# Minibinder design against a cyanobacterial type I secretion domain protein

The target was a type I secretion C-terminal target domain-containing protein from Cyanophyceae.

Target sequence: MTVSTNSTTLTLIGSNDRDTLIGTSGHDIIIGGLGGDTLTGGAGFDQFVYESFSDRTDKITDFNPDEDMVVLTDVFAEIGYQGIDPIADGYLQFVQTGSDARVQIDPDGVDGFHAFRTMAILENVTIESLSVGSNVIV

Starting binder sequence: QLKTLREAVAEIRRRQRDVIEKNPDPERATVILAILEEVADVLNGEKDDIDELVDTLESYGASKSMIAEARPLYLELLALVREVKAQ

Predicted starting complex, target first:
């Protein structure tokens, strides 16, 4: 298959308030920022990037597990996680609520003094489709 | 008997697991999780109180009747927070 639609990569950066960001059919980088945002990637291989643990909680309306990524690298650096299996270590989990998947982080792990907080709600996504190192980047 | 911060967080985590295991309807799950996360924010000093909880729940689409139904849970958890902070 050689059909290429839109190859433009856009970077969309939200404010510190509740925003609605809508990408293109290209490969977009979407950074919602602070506040509970509503994010739509559109077609293409999109990256939903979280720069801080404080950049919660967003709703991603059209996440495609085969194409898109939730990028949490900066969040895990911020909280100081240096392990190799954040799910086993109790820092990351996926929770199914109805048809939606929640991506949750506990910033100091299961033995710490924090509880899990939702970074993103992926609408109409099953948690079985999510994989660290594939579409969830730590 | 007073609860320590660690015991309070363990209670929050236990209740979070209950939501996962029961998989209730999306509105109820959303409300329960929002309350638990707001309480965790107060326990960890990220917020002073939960005065904006109702506005937060409404922004996620929770009905006024669901918010009213969840009030006993919210009050129970607020009492937990007060107990921990009194130590």
């Amino acid at each position: 298959m050689t059909v290429s639609t839109n190859s433009t990569t856009l970077t969309l950066i939200g404010s510190n308030d509740r925003d609605t960001l809508i990408g293109t059919s290209g490969h977009d980088i979407i950074i919602g920022g602070l506040g509970g945002d509503t994010l739509t990637g559109g077609a293409g291989f999109d990256q939903f990037v979280y720069e801080s643990f404080s950049d919660r909680t967003d709703k991603i309306t059209d996440f495609n597990p085969d194409e898109d990524m939730v990028v949490l690298t900066d969040v895990f650096a911020e909280i100081g996680y240096q392990g190799i299996d954040p799910i086993a270590d109790g820092y990351l989990q996926f929770v199914q609520t109805g048809s939606d998947a929640r991506v949750q982080i506990d910033p100091d792990g299961v033995d710490g003094f924090h509880a899990f907080r939702t970074m993103a709600i992926l609408e109409n996504v099953t948690i079985e489709s999510l994989s660290v190192g594939s579409n969830v980047i730590v | 008997q007073l609860k320590t911060l660690r015991e309070a967080v363990a209670e929050i985590r236990r209740r979070q697991r209950d939501v996962i295991e029961k998989n209730p309807d999306p509105e109820r799950a959303t409300v329960i999780l929002a309350i638990l996360e707001e309480v965790a924010d107060v326990l960890n000093g990220e917020k002073d109180d939960i005065d904006e909880l109702v506005d937060t729940l409404e922004s996620y689409g929770a009905s006024k009747s669901m918010i009213a139904e969840a009030r006993p849970l919210y009050l129970e958890l607020l009492a937990l927070v007060r107990e921990v902070k009194a130590q």

All structures and effects described here came from a structure prediction model and may not match real binding.

## The loop after helix 2 and the side of helix 1

The first candidate carried E46D, in the binder loop following helix 2, where E46 formed salt bridges with the target's R56 and R117. It was predicted to bind much more weakly than the starting design, which remained the template, meaning the best design so far. The model found no reliable placement for the variant. Aspartate keeps the negative charge and is only one carbon shorter, so the original contacts did not explain a loss this large.

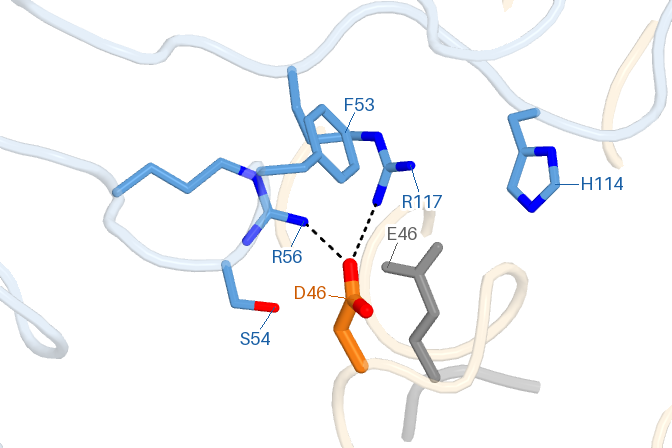
E46D beside the target's R56, H114 and R117, with the old side chain in gray, the new one in orange and target residues in blue. Throughout, dashed lines are the polar contacts of just the one model drawn; some don't hold up in repeat predictions, and the text doesn't count them.

Q16M replaced a helix 1 glutamine that hydrogen-bonded to the backbone of the target's F116. The result was a large predicted loss, and the position of the binder became uncertain. Methionine is similar in size but has no amide, which suggested that this spot needed a hydrogen-bonding group to meet the target's main chain.

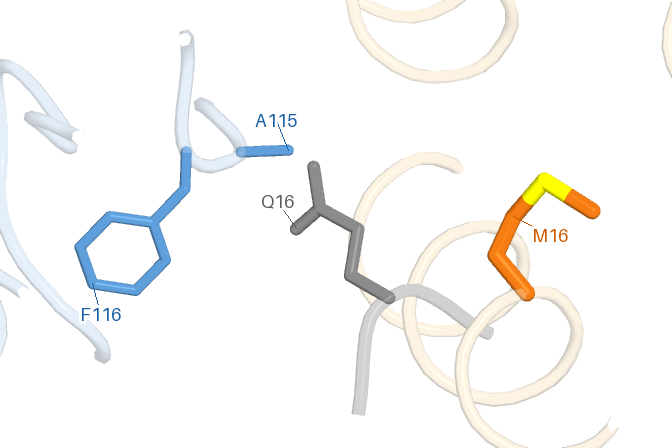
Q16M overlaid on the template's pose, next to the target's A115 and F116.

## Helices 2 and 3

V54E changed a helix 3 valine that had no lasting contact with the target. This candidate came out ahead in the prediction and became the template. The glutamate made no lasting contact either, so any benefit was presumably indirect, perhaps through the helix itself or the binder's overall charge.

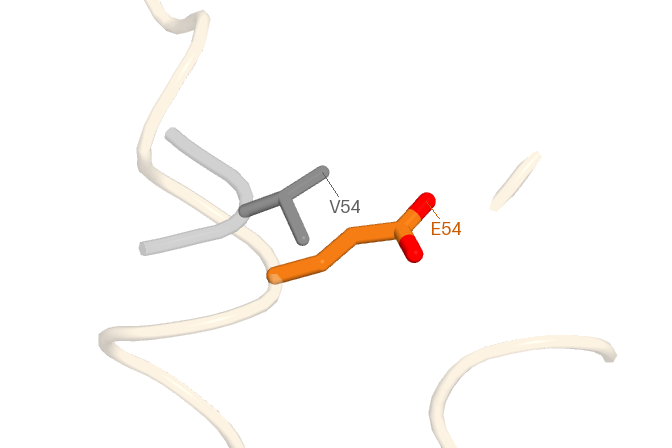
V54E, with no target residue near enough to be drawn.

In helix 2, the binder's E37 lay against the target's R117 and T118 and hydrogen-bonded to both the side chain and the backbone of T118. With E37Q, the binder was predicted to bind far more weakly, and no dependable pose emerged. Glutamine preserves the shape of glutamate but not its charge. The likely lesson was that this site, flanked by the target's R102 and R117, favored a carboxylate.

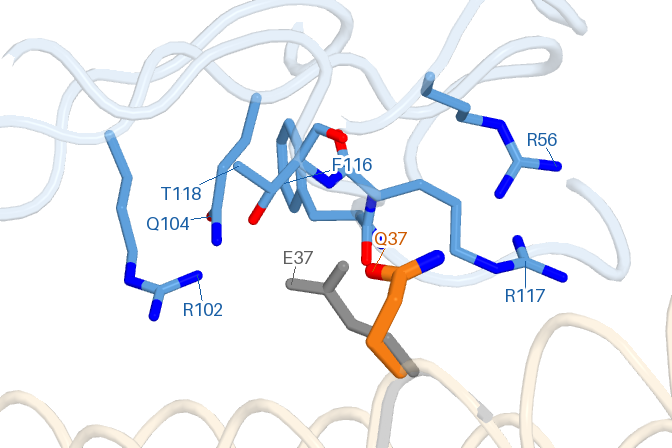
E37Q overlaid on the template's pose, among the target's R102, R117 and T118.

P26H substituted a helix 2 proline that rested on the target's G98. It was computed to be unfavorable and was dropped. The histidine did find partners, hydrogen-bonding to the backbone of the target's T97 and both bonding to and lying against D100. Exposed hydrogen bonds compete with water, however, and these may not have made up for losing a rigid proline near the start of the helix.

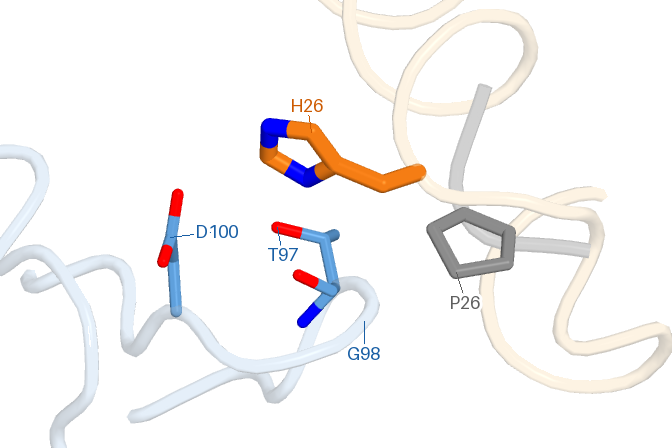
P26H with the target's T97, G98 and D100.

E37A cut the binder glutamate that contacted the target's R117 and T118 down to a methyl group. The candidate fell far behind in the prediction, and the model could not place it with confidence. Alanine offers neither charge nor side-chain hydrogen bonds, so the result fitted the same apparent need for an acid that E37Q had suggested.

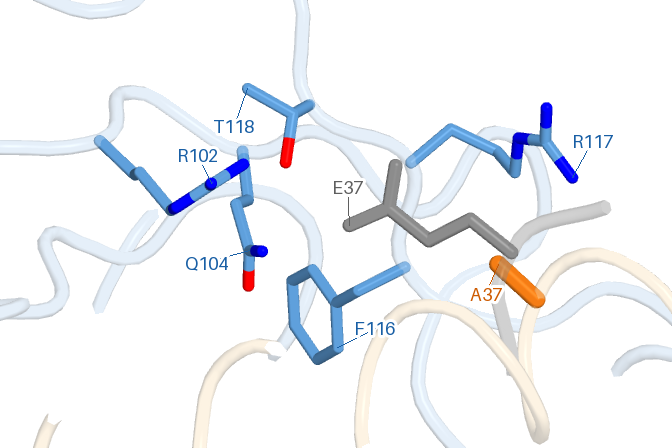
E37A near the target's R102, R117 and T118.

The next candidate combined I20A+L33R+E37K+D41S. In the template, I20 touched the target's V95, L33 leaned on R102, E37 held R117 and T118, and D41 formed salt bridges with R56 and R117. A large predicted loss followed, with no trustworthy pose. Removing two acids and adding two basic residues opposite an arginine-rich surface probably caused repulsion, although no single substitution could be blamed.

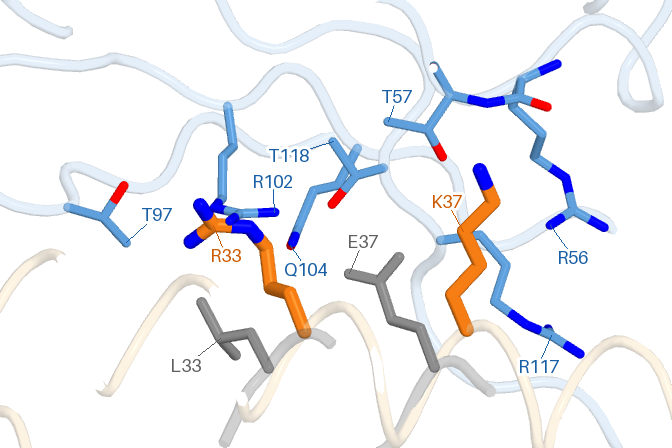
E37K and L33R overlaid on the template's pose, facing the target's R56, R102, R117 and T118.

S59W put a large aromatic residue in helix 3, where the serine had made no consistent target contact. The variant was predicted to bind more tightly and was adopted as the template. The tryptophan lay across the target's R18, G36, D37 and K59 and made a backbone hydrogen bond with K59, while the binder's neighboring Y60 gained contact with the target's I121.

A broad indole ring can cover the flat face of a glycine and the hydrocarbon stems of arginine and lysine, and this added surface probably accounted for the gain. It came despite the binder's R13 losing contact with the target's A115, and its N44 losing a hydrogen bond to H114.

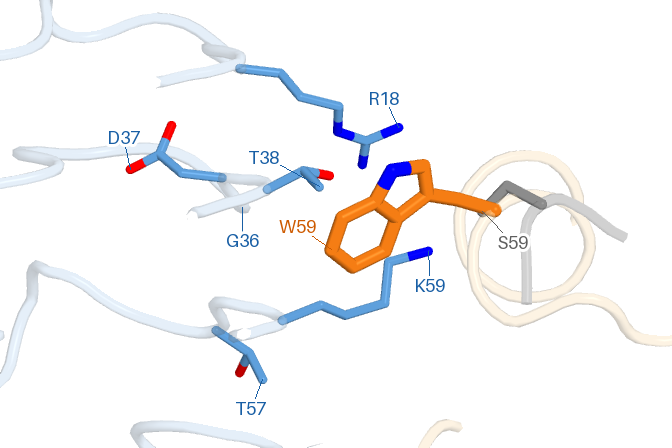
S59W with the target's R18, G36, D37 and K59.

L33V shortened the helix 2 leucine that sat against the target's R102. It was computed to be strongly unfavorable, and the template stayed as it was. The valine still touched R102, so no missing contact explained the drop. It may have covered the arginine less well, and its branching close to the backbone suits a helix less than leucine does.

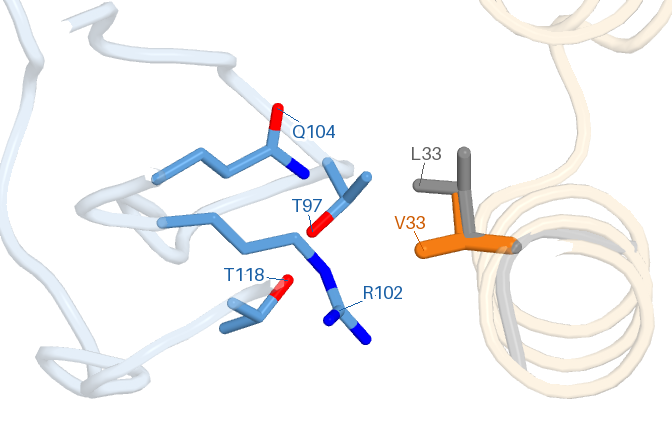
L33V beside the target's R102, Q104 and T118.

## The loop facing the target's R56 and R117

D18E+E46D+I50E+L75N were introduced together. Of the four binder residues, only E46 regularly touched the target, through a salt bridge that in this template went to R56 alone. The combination gave a predicted gain, and all four substitutions were carried forward.

D46 bridged both R56 and R117, while E18, E50 and N75 stayed clear of the target. Elsewhere, the binder's I12 and R13 settled against the target's A115, and W59 extended its contact to the target's D58. The gain could not be assigned to any one substitution. Since E46D alone had fared badly in the starting design, its effect seemed to depend on the rest of the sequence.

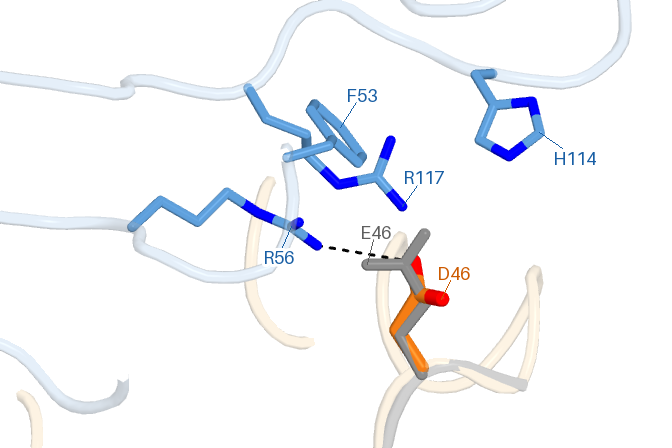
E46D, from the combined candidate, near the target's R56, H114 and R117.

D46N swapped the acid bridging the target's R56 and R117 for its neutral amide. This binder came out behind in the prediction and was not kept. The asparagine only grazed R56, H114 and R117. The binder's N44 gained a hydrogen bond to the target's H114, and I12 lost contact with A115. As asparagine and aspartate are nearly the same size, the missing charge was the likely cause.

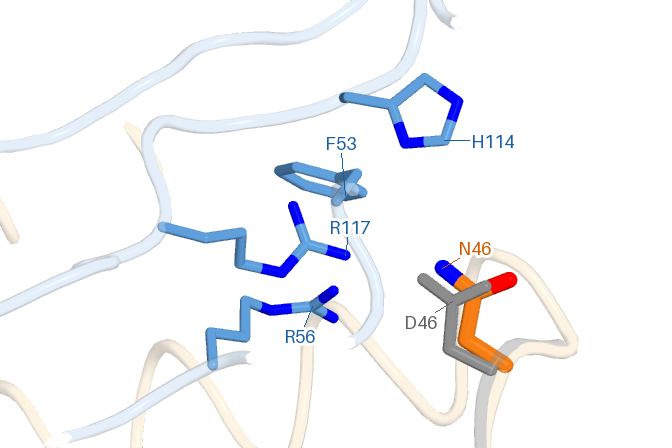
D46N with the target's R56, H114 and R117.

D46E restored the longer acid at the same position, where the aspartate paired with the target's R56 and R117. Predicted binding was essentially unchanged, so the template kept D46. The glutamate preserved both salt bridges and added a hydrogen bond to the target's H114. In this background, charge appeared to matter more than length.

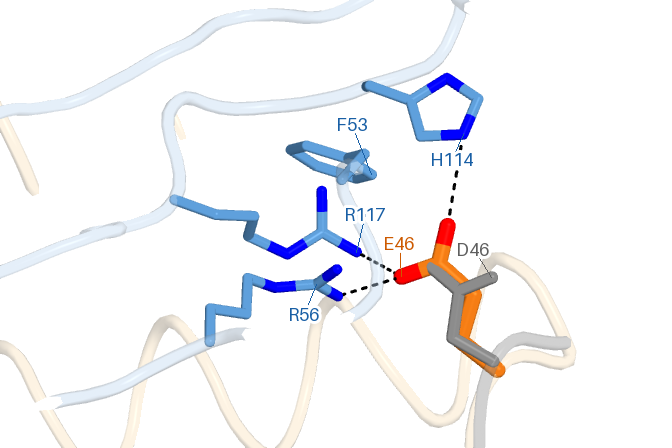
D46E with the target's R56, H114 and R117.

## Contacts along helices 1, 2 and 3

I20Y+D41Q+W59Q+Y60L touched all three helices. The binder's I20 had contacted the target's V95, D41 had bridged R56 and R117, W59 had covered the patch around G36 and K59, and Y60 had rested on I121. The candidate was predicted to bind much more weakly and had no well-defined pose. Lost charge, lost aromatic surface and crowding at position 20 were all plausible causes that this candidate could not separate.

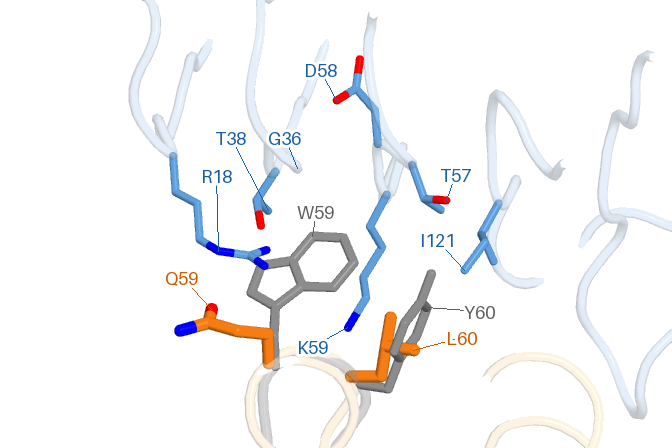
W59Q and Y60L near the target's R18, G36, K59 and I121.

A29F enlarged a helix 2 alanine that only brushed the target's T97. The outcome was a predicted loss, and alanine was retained. The ring did lie against T97, and the binder's N44 gained a hydrogen bond to the target's H114, but I12 came away from A115. Bulk at this edge may have shifted the binder slightly, for little return from a small polar partner.

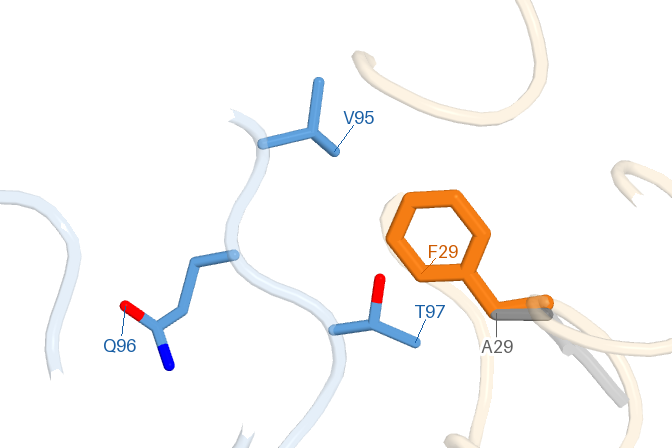
A29F beside the target's V95, Q96 and T97.

In helix 1, I12 lay against the target's A115. Replacing it through I12Q put the candidate far behind in the prediction. The glutamine hardly reached A115, and the binder's D46 lost its salt bridge to the target's R117, although N44 again picked up a hydrogen bond to H114. A polar amide is a poor match for an alanine methyl group, and the isoleucine may also have helped hold the binder's helices together.

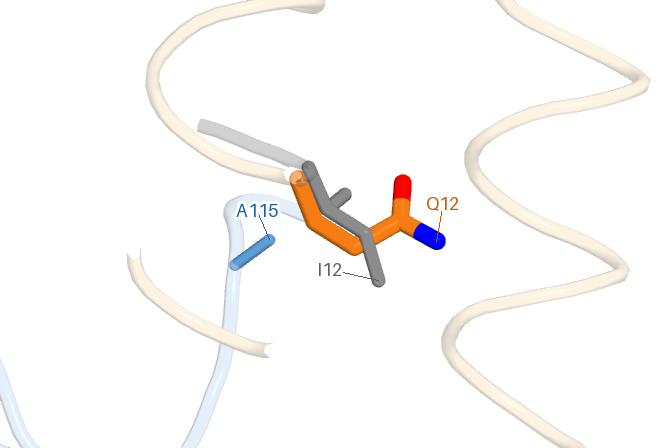
I12Q next to the target's A115.

L2F+V9A+I20T+E37S altered the binder's L2 and V9, both against the target's F113, along with I20 on V95 and E37 on R117 and T118. The set was computed to be highly unfavorable, and the model did not settle on a pose. Removing the acid at position 37 had been costly on its own and might have sufficed here, so little could be concluded about the three helix 1 substitutions.

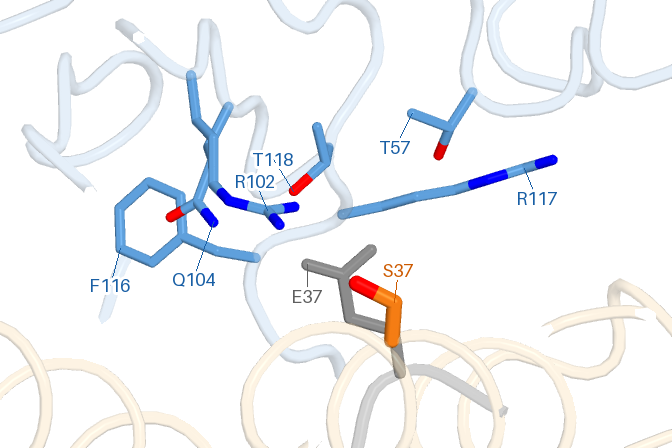
E37S among the target's R102, R117 and T118.

E37D shortened the binder acid that contacted the target's R117 and T118 while keeping its charge. It finished about level with the template in the prediction and was not adopted. The aspartate kept the hydrogen bonds to T118 and the contact with R117, though it no longer packed against T118, and the binder's A40 lost its backbone hydrogen bond to R117. Set against the glutamine and alanine results, this pointed to the carboxylate as the important feature.

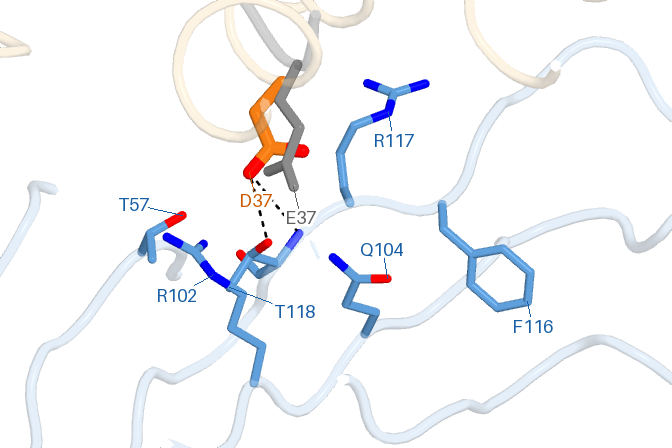
E37D among the target's R102, R117 and T118.

## The resulting design

The best design overall was the template carrying D18E+E46D+I50E+V54E+S59W+L75N. It was predicted to bind far more tightly than the starting design, with a confidently modelled interface.

Final binder sequence: QLKTLREAVAEIRRRQREVIEKNPDPERATVILAILEEVADVLNGDKDDEDELEDTLEWYGASKSMIAEARPLYNELLALVREVKAQ

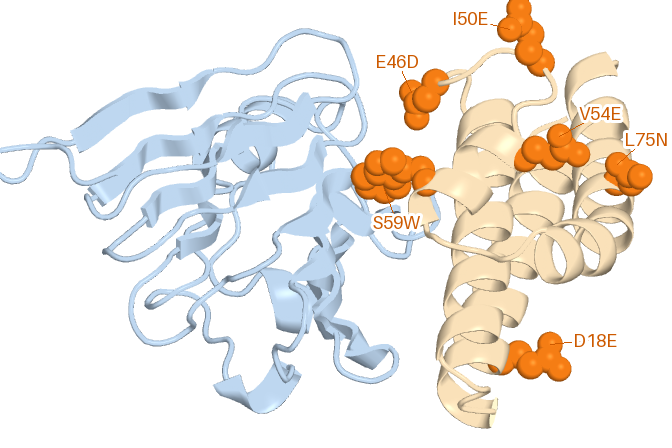
The whole final complex, with the target in pale blue, the binder in pale orange and the side chains that differ from the start as orange spheres.

## What the predictions favored

Above all, the predictions favored acidic binder residues facing the target's R56, R117 and T118. Position 37 needed a carboxylate and position 46 preferred one, with either length serving in the final background. D41 bridged the same arginines, but was only changed in combinations.

Along helix 1, the predictions favored a nonpolar I12 against the target's A115 and a hydrogen-bonding Q16 against the F116 backbone. The binder's L2, L5, R6 and V9 gathered around the target's F113, R13 paired with D106 and bonded to the nearby loop backbone, and I20 touched V95. None of these supporting residues was tested alone.

On helix 2, leucine was preferred at position 33 against the target's R102, along with the compact P26 and A29 at the edge. On helix 3, a tryptophan at position 59 extended the interface over the target's R18, G36 and K59, with Y60 reaching I121. Glutamate at position 54 was favored without touching the target.

The predictions argued against neutralizing the acids at binder positions 37 and 46, making position 12 polar, removing the amide at 16, shortening 33 to valine, and adding bulk at 26 or 29, even where that bulk made new contacts.